The target is an HTH arsR-type domain-containing protein: MSDKKKSLLFQKQAEVAKAIAHPLRIAIIDFLKNGEQCVCDIAGYVGSERSNVSRHLSVMVNAGVLEYRKEGLKVMYKLKCVCILDFFSCVTDVLRQQATENKRLLKAI

The starting minibinder is: SSIIERMVSAVINYDSSAPRKFRALLEELAKTAKGLEDYFVAAFVVHGELMRSAEGEENEEERKAELRRNFKAFHWVLFPFVDELIAAQ

Modelled complex:
């Protein structure tokens, strides 16, 4: 792949990363790990107003993180690719290991 | 090659020098980084490229597990580096 094509790929990947780099959006992604949900259920889970949640959902759909479908009168959102969860799992593992090491070091003092 | 490409290469070709390579690349990124978000973005892009590099290989799951371990080693360098940046302010 040419350097120019690789740079464009990284730019698009960065746009996805920026779309999810928000605590509320990470909470929404976590809620969707087990399947699709409607806006009302998402809003209830994250403790935010439906209009605010809808704004965040739109950002993530536009970035290609989420997709939706209509089910009767409801709109159901789901993760387009579960690979995002793998990234967060890796980060969570490191944070847990760091916390465990800090507890061990504090006990040795 | 870009900072991202060099980070990906360092994780793929992980050896005893990798932590020093990660630190040097993070210091280089710090020259253009506008905030802590830029480090998150770099880590996310690197992770995606590592997983993509293993797709379709016969031993895909074993390769991905190895790449995840190496990527976690990157975070062991990243988190203290970010703490140093914050403390220096």
């Amino acid at each position: 792949m040419s350097d120019k094509k690789k740079s464009l790929l990284f730019q698009k990947q960065a746009e996805v990363a920026k779309a999810i780099a928000h605590p509320l959006r990470i909470a929404i992604i976590d809620f969707l790990k087990n399947g699709e949900q409607c806006v009302c259920d998402i809003a209830g889970y994250v403790g935010s107003e439906r209009s605010n949640v809808s704004r965040h959902l739109s950002v993530m759909v536009n970035a290609g993180v989420l997709e939706y479908r209509k089910e009767g009168l409801k709109v159901m959102y789901k993760l387009k690719c579960v690979c995002i969860l793998d990234f967060f799992s890796c980060v969570t593992d490191v944070l847990r290991q760091q916390a465990t090491e800090n507890k061990r070091l504090l006990k040795a003092i | 090659s870009s900072i991202i490409e060099r980070m990906v290469s360092a994780v793929i070709n992980y050896d005893s020098s990798a932590p020093r390579k990660f630190r040097a690349l993070l210091e280089e990124l710090a020259k253009t980084a506008k905030g802590l978000e830029d480090y998150f973005v770099a880590a996310f892009v690197v992770h995606g490229e590592l997983m993509r590099s293993a797709e379709g290989e016969e031993n895909e799951e074993e390769r991905k597990a190895e790449l995840r371990r190496n990527f976690k080693a990157f975070h062991w360098v990243l988190f203290p580096f970010v703490d140093e940046l914050i403390a220096a302010q």

All structures and binding effects described here come from computed predictions, and none is measured.

Could the binder edits F44D and F79Y boost affinity for the target? No, predicted binding falls sharply, and the starting design remains the parent, the design on which the next step builds. Binder F44, on helix 3, rests against target V16, A17, I20, I84 and F87, while binder F79, on helix 4, meets target V94 and L95. The variant has no reliable pose. Burying a charged aspartate among hydrophobic residues is the likely problem, though F79Y may contribute.

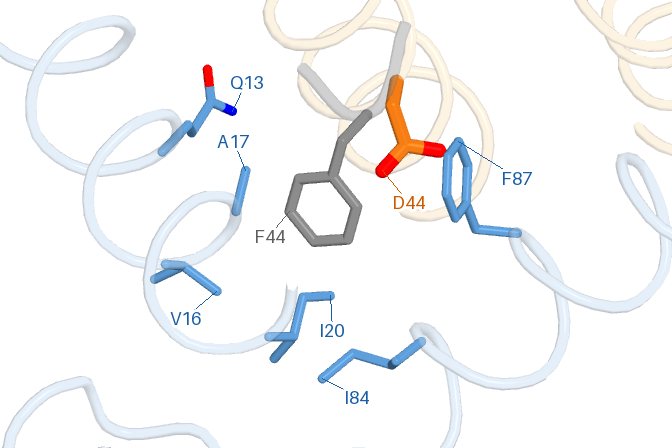
F44D laid onto the parent's pose near target V16, A17, I20, I84 and F87, with the old side chain gray, the new one orange and target residues blue. The close-ups each come from a single predicted structure, whose polar contacts are dashed; the text follows the consensus of the predictions, so the two can differ.

Plainly put, do A43V and H47Y help or harm binding? They harm it badly in the prediction, and both are dropped. In the parent, both helix 3 residues touch target F87, and H47 hydrogen-bonds to target D86. The variant cannot be placed with confidence, so crowding and loss of that bond are only possible explanations.

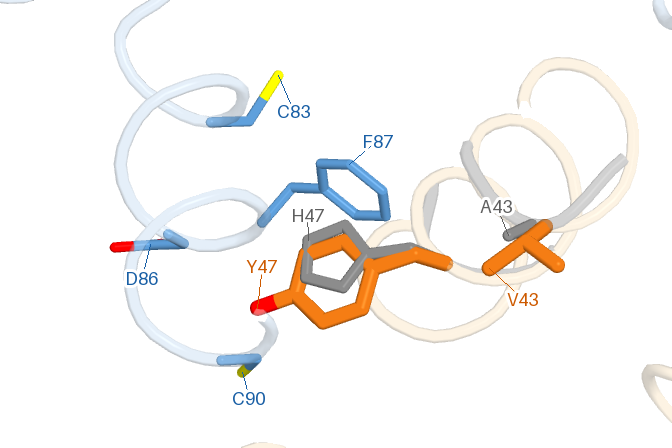
A43V and H47Y beside target C83, D86, F87 and C90.

Do F40Y and V45M weaken or strengthen the binder's grip? They greatly weaken the modelled grip, so the parent stays. On helix 3, F40 nestles among target A17, I20, A21, F87 and F88, and V45 meets target F10 and Q13. No dependable pose emerges. A hydroxyl in a nonpolar pocket could be costly, as could the longer, flexible methionine.

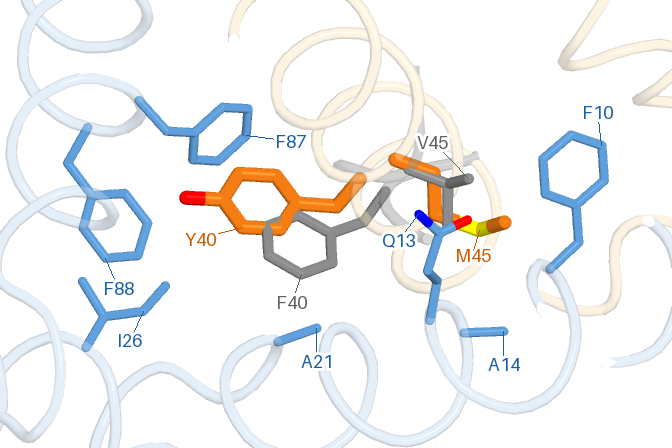
F40Y and V45M with target F10, Q13, A21, F87 and F88.

What is the verdict on V45W with K72I: tighter, looser or the same? Far looser, as computed, and neither is kept. Binder K72, on helix 4, lies along target C90 and V94 and forms a salt bridge with target D93. Isoleucine cannot make that bridge, and tryptophan may be too bulky at binder position 45, but the variant's placement is too uncertain to tell.

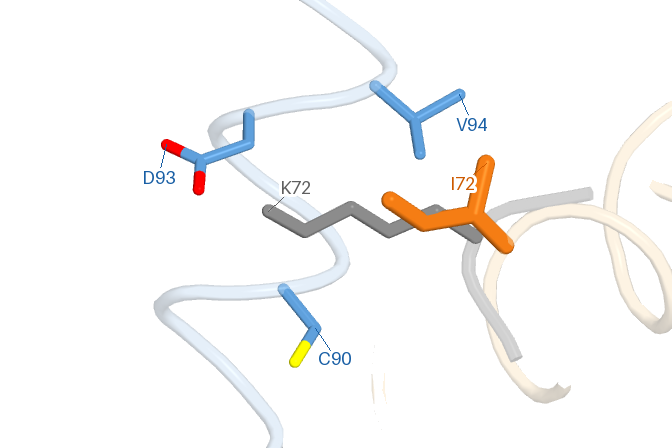
K72I laid onto the parent's pose near target C90, D93 and V94.

How would E5D and H47F change the interaction? They are predicted to weaken it and are set aside. Binder E5, on helix 1, touches target K6 and F10 and sits near the like charge of target D3. Aspartate keeps that charge with less reach, while phenylalanine cannot reproduce histidine's hydrogen bond to target D86. Either could matter, and no trustworthy pose settles it.

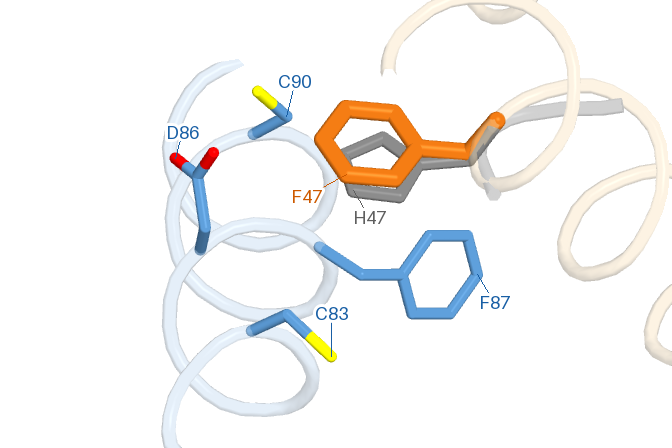
H47F beside target C83, D86, F87 and C90.

Would H75L with W76R count as affinity-maturing? Yes, predicted affinity rises greatly, and this variant becomes the parent. On helix 4, L75 keeps histidine's contacts with target V91 and V94 and adds C90. Binder R76 trades tryptophan's packing against target V94 and Q98 for a hydrogen bond to Q97. Leucine plausibly suits the nonpolar patch and arginine its polar edge, though their contributions cannot be separated.

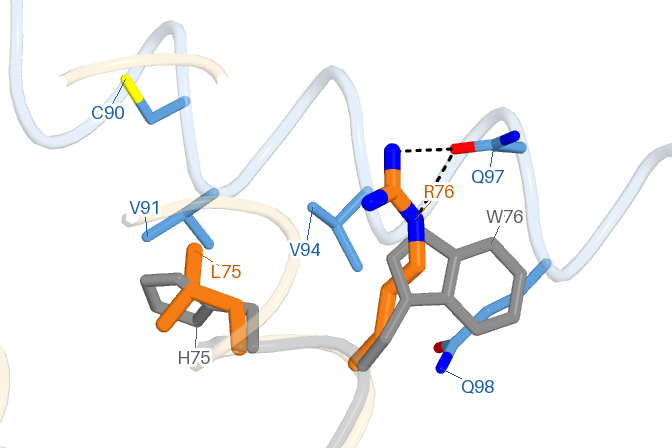
H75L and W76R with target C90, V91, V94, Q97 and Q98.

Could E37L and F44V boost binding? No, they likely reduce it severely, and the parent stands. Binder E37, on helix 3, only grazes target K18, whereas binder F44 fills a broad hydrophobic site. The variant's pose is unresolved, but valine probably leaves much of that site empty. Removing a negative charge near the lysine may also hurt.

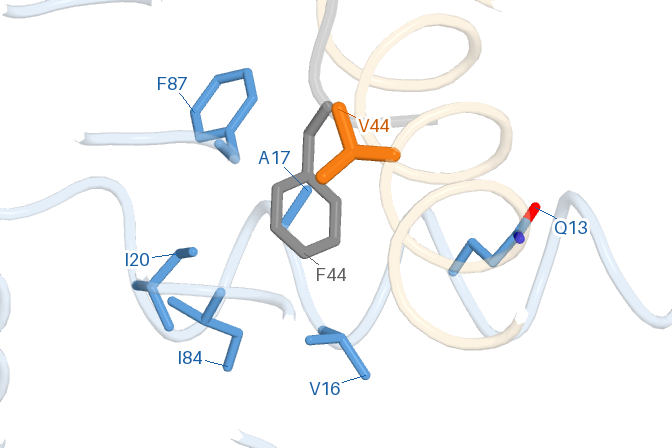
F44V laid onto the parent's pose among target V16, A17, I20, I84 and F87.

Does V45I help or harm binding? It helps, by prediction, and is carried forward. Isoleucine retains the contacts with target F10 and Q13 and also reaches A14. One extra carbon on a similarly branched side chain seems to improve the fit, a subtler change than the earlier methionine or tryptophan.

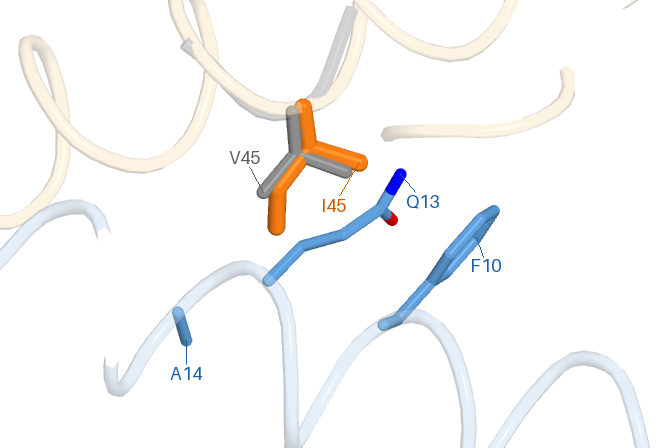
V45I beside target F10, Q13 and A14.

Would you expect I4F and G48Q to weaken or strengthen the grip? They strengthen it in the model, and both join the parent. On helix 1, F4 meets target F10 as isoleucine does, now pairing two aromatic rings. On helix 3, Q48 brushes target Q13 and C83, where glycine makes no lasting contact. Binder I45 meanwhile loses target Q13 and A14, so the contacts do not clearly explain the gain.

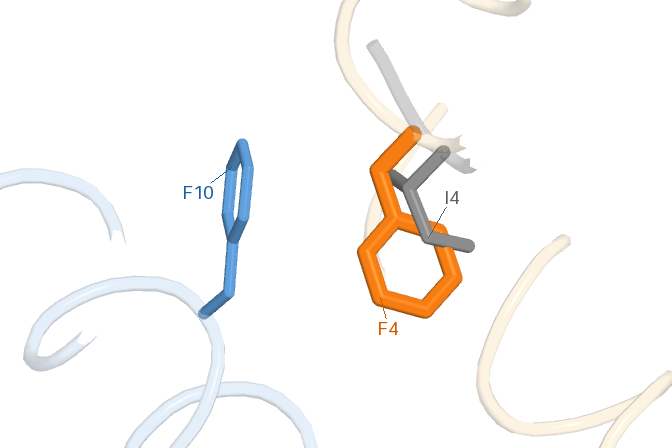
I4F next to target F10.

Is binding tighter, looser or the same with F4W? About the same, as predicted, so F4 stays. Tryptophan still lies against target F10, while binder R76 loses a contact it makes with target V94 in the current parent. The larger ring finds no additional partner, which may be why it brings no benefit.

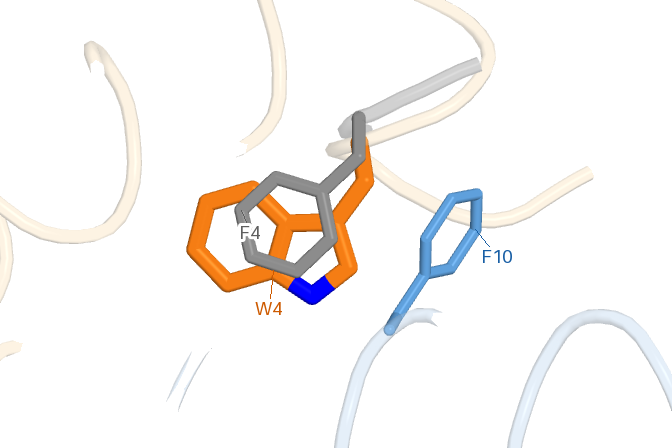
F4W next to target F10.

How would F40W change the interaction? It is expected to change little, and F40 is retained. Tryptophan keeps the contacts with target A17, I20, A21, F87 and F88 and adds a hydrogen bond to the A17 backbone. The pocket apparently accepts a larger ring, so size alone at position 40 is unlikely to explain the step containing F40Y.

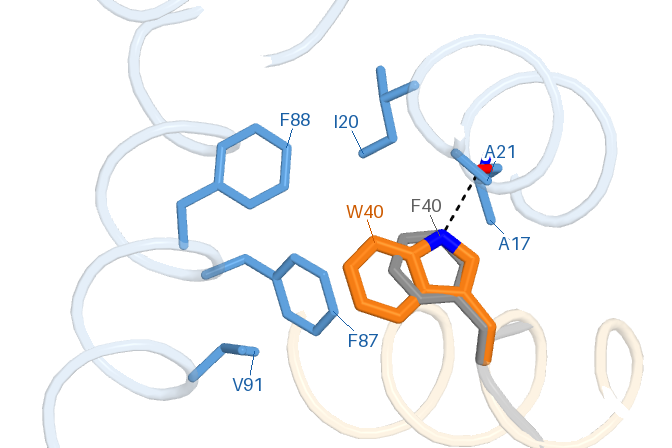
F40W among target A17, I20, A21, F87, F88 and V91.

Would E5Y with L75V be considered affinity-maturing? No, the pair erodes predicted affinity and is dropped. In this parent, E5 forms a salt bridge with target K6. Tyrosine still touches target K6 and F10 but lacks the charge. The shorter V75 keeps target V94 while losing C90 and V91. Both losses plausibly count, despite a new contact between binder S2 and target F10.

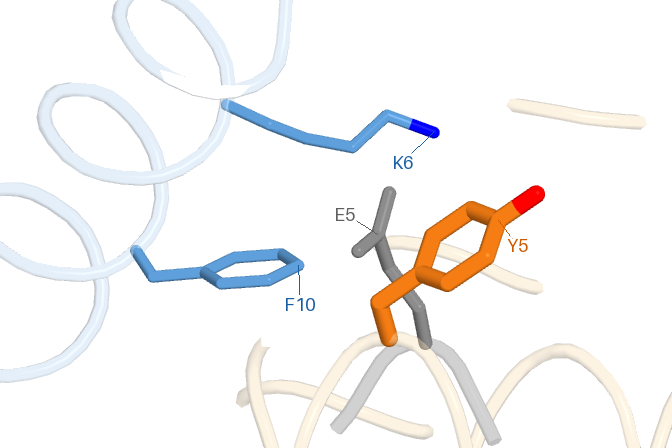
E5Y beside target K6 and F10.

Could M51F and R68A boost affinity? No, computed binding stays roughly level, and the parent is unchanged. On helix 3, M51 skims target D86, whereas F51 settles against target C83. On helix 4, A68 gives up arginine's salt bridge to target D86 and most of its contact with D86 and C90. Target K6 gains a bridge to binder E49, loses one to binder E5, and has the like charge of binder R52 nearby. These gains and losses may cancel.

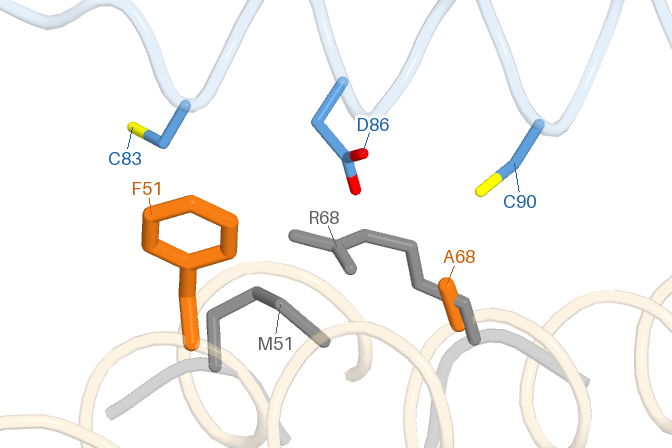
M51F and R68A with target C83, D86 and C90.

In plain terms, do F44Y and R76L help or harm? They do great harm to predicted binding and are discarded. No convincing pose is found. Tyrosine would put a hydroxyl into the hydrophobic site around target I20, I84 and F87, and leucine cannot keep arginine's hydrogen bond to target Q97. Either may be responsible.

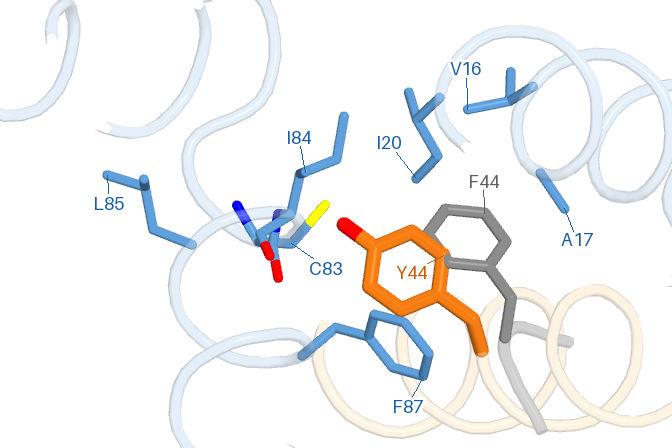
F44Y laid onto the parent's pose among target V16, A17, I20, I84 and F87.

Do V41M and F79W weaken or strengthen the binder's hold? They weaken the modelled hold, so neither stays. On helix 3, M41 touches the same target residues as valine: A14, A17 and K18. Binder W79 keeps target L95 but loses V94 and Q98. Elsewhere, binder E37 loses target K18 and binder I45 regains target Q13. The larger side chains seem to fit less well overall.

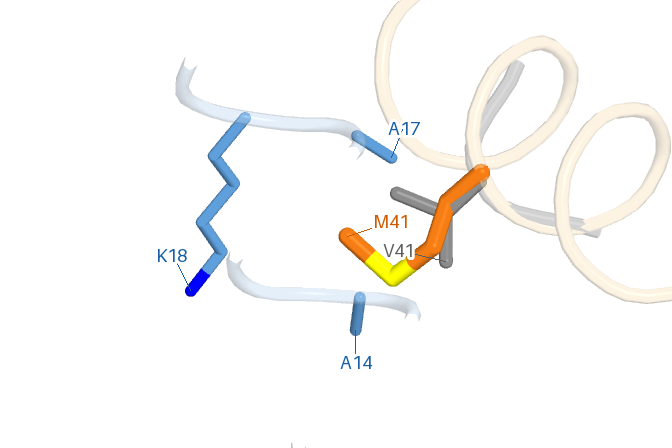
V41M beside target A14, A17 and K18.

What is the verdict on P80L: tighter, looser or the same? Essentially the same in the prediction, and P80 remains. This helix 4 proline hardly reaches target Q98, and leucine makes no consistent contact, although binder R52 comes near the like-charged target K6. The position is probably too peripheral to matter much.

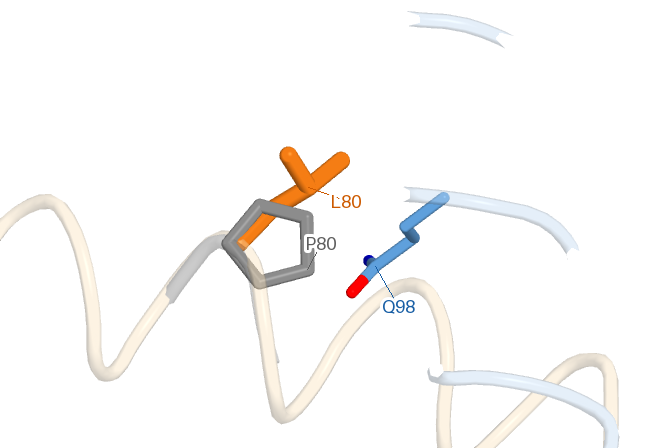
P80L near target Q98.

How would S2I and F71S change the interaction? They would weaken it greatly, as computed, and are not adopted. Binder F71, on helix 4, presses against target F87 and C90, and serine loses both. In a loop, binder I2 loses serine's faint contact with target F10. The bridge from binder E5 to target K6 also disappears, while binder I45 and H47 gain target Q13 and C90, respectively. Losing the aromatic packing is the likeliest cause, though this step does not isolate it.

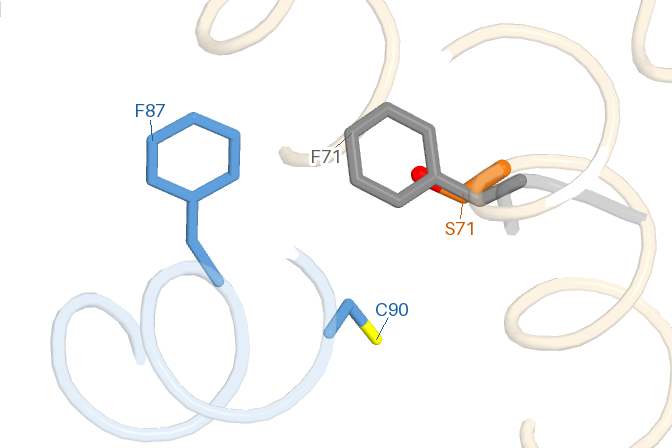
F71S beside target F87 and C90.

The best design carries I4F, V45I, G48Q, H75L and W76R, has a confidently modelled interface, and is predicted to bind far better than the start: SSIFERMVSAVINYDSSAPRKFRALLEELAKTAKGLEDYFVAAFIVHQELMRSAEGEENEEERKAELRRNFKAFLRVLFPFVDELIAAQ

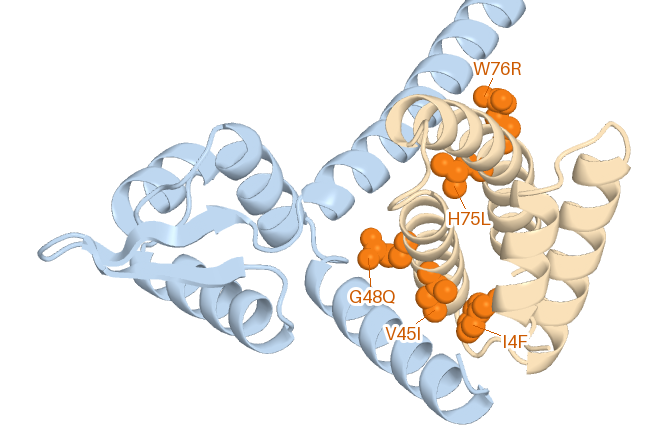
The final complex, with the target pale blue, the binder pale orange and side chains that differ from the start as orange spheres.

The predictions favor a binder whose helices 3 and 4 cover the target's hydrophobic surface with closely fitted nonpolar side chains. On the binder, that means phenylalanine at 44, 71 and 79, phenylalanine or tryptophan at 40, valine at 41, alanine at 43, isoleucine at 45 and leucine at 75, with an aromatic ring at 4 against target F10. Around this core they favor matched polar partners: binder E5 with target K6, binder H47 with target D86, binder K72 with target D93 and binder R76 with target Q97. The salt bridge from binder R68 appears dispensable, at least alongside M51F.

The predictions disfavor variants that shrink binder positions 44, 71 or 75, put a charge at 44 or tyrosine at 40 or 44, place methionine or tryptophan at 45, or replace H47 with a larger aromatic ring. Most of these preferences rest on paired edits, so they are less certain than the predicted gain from V45I alone or the tolerance of tryptophan at 4 and 40.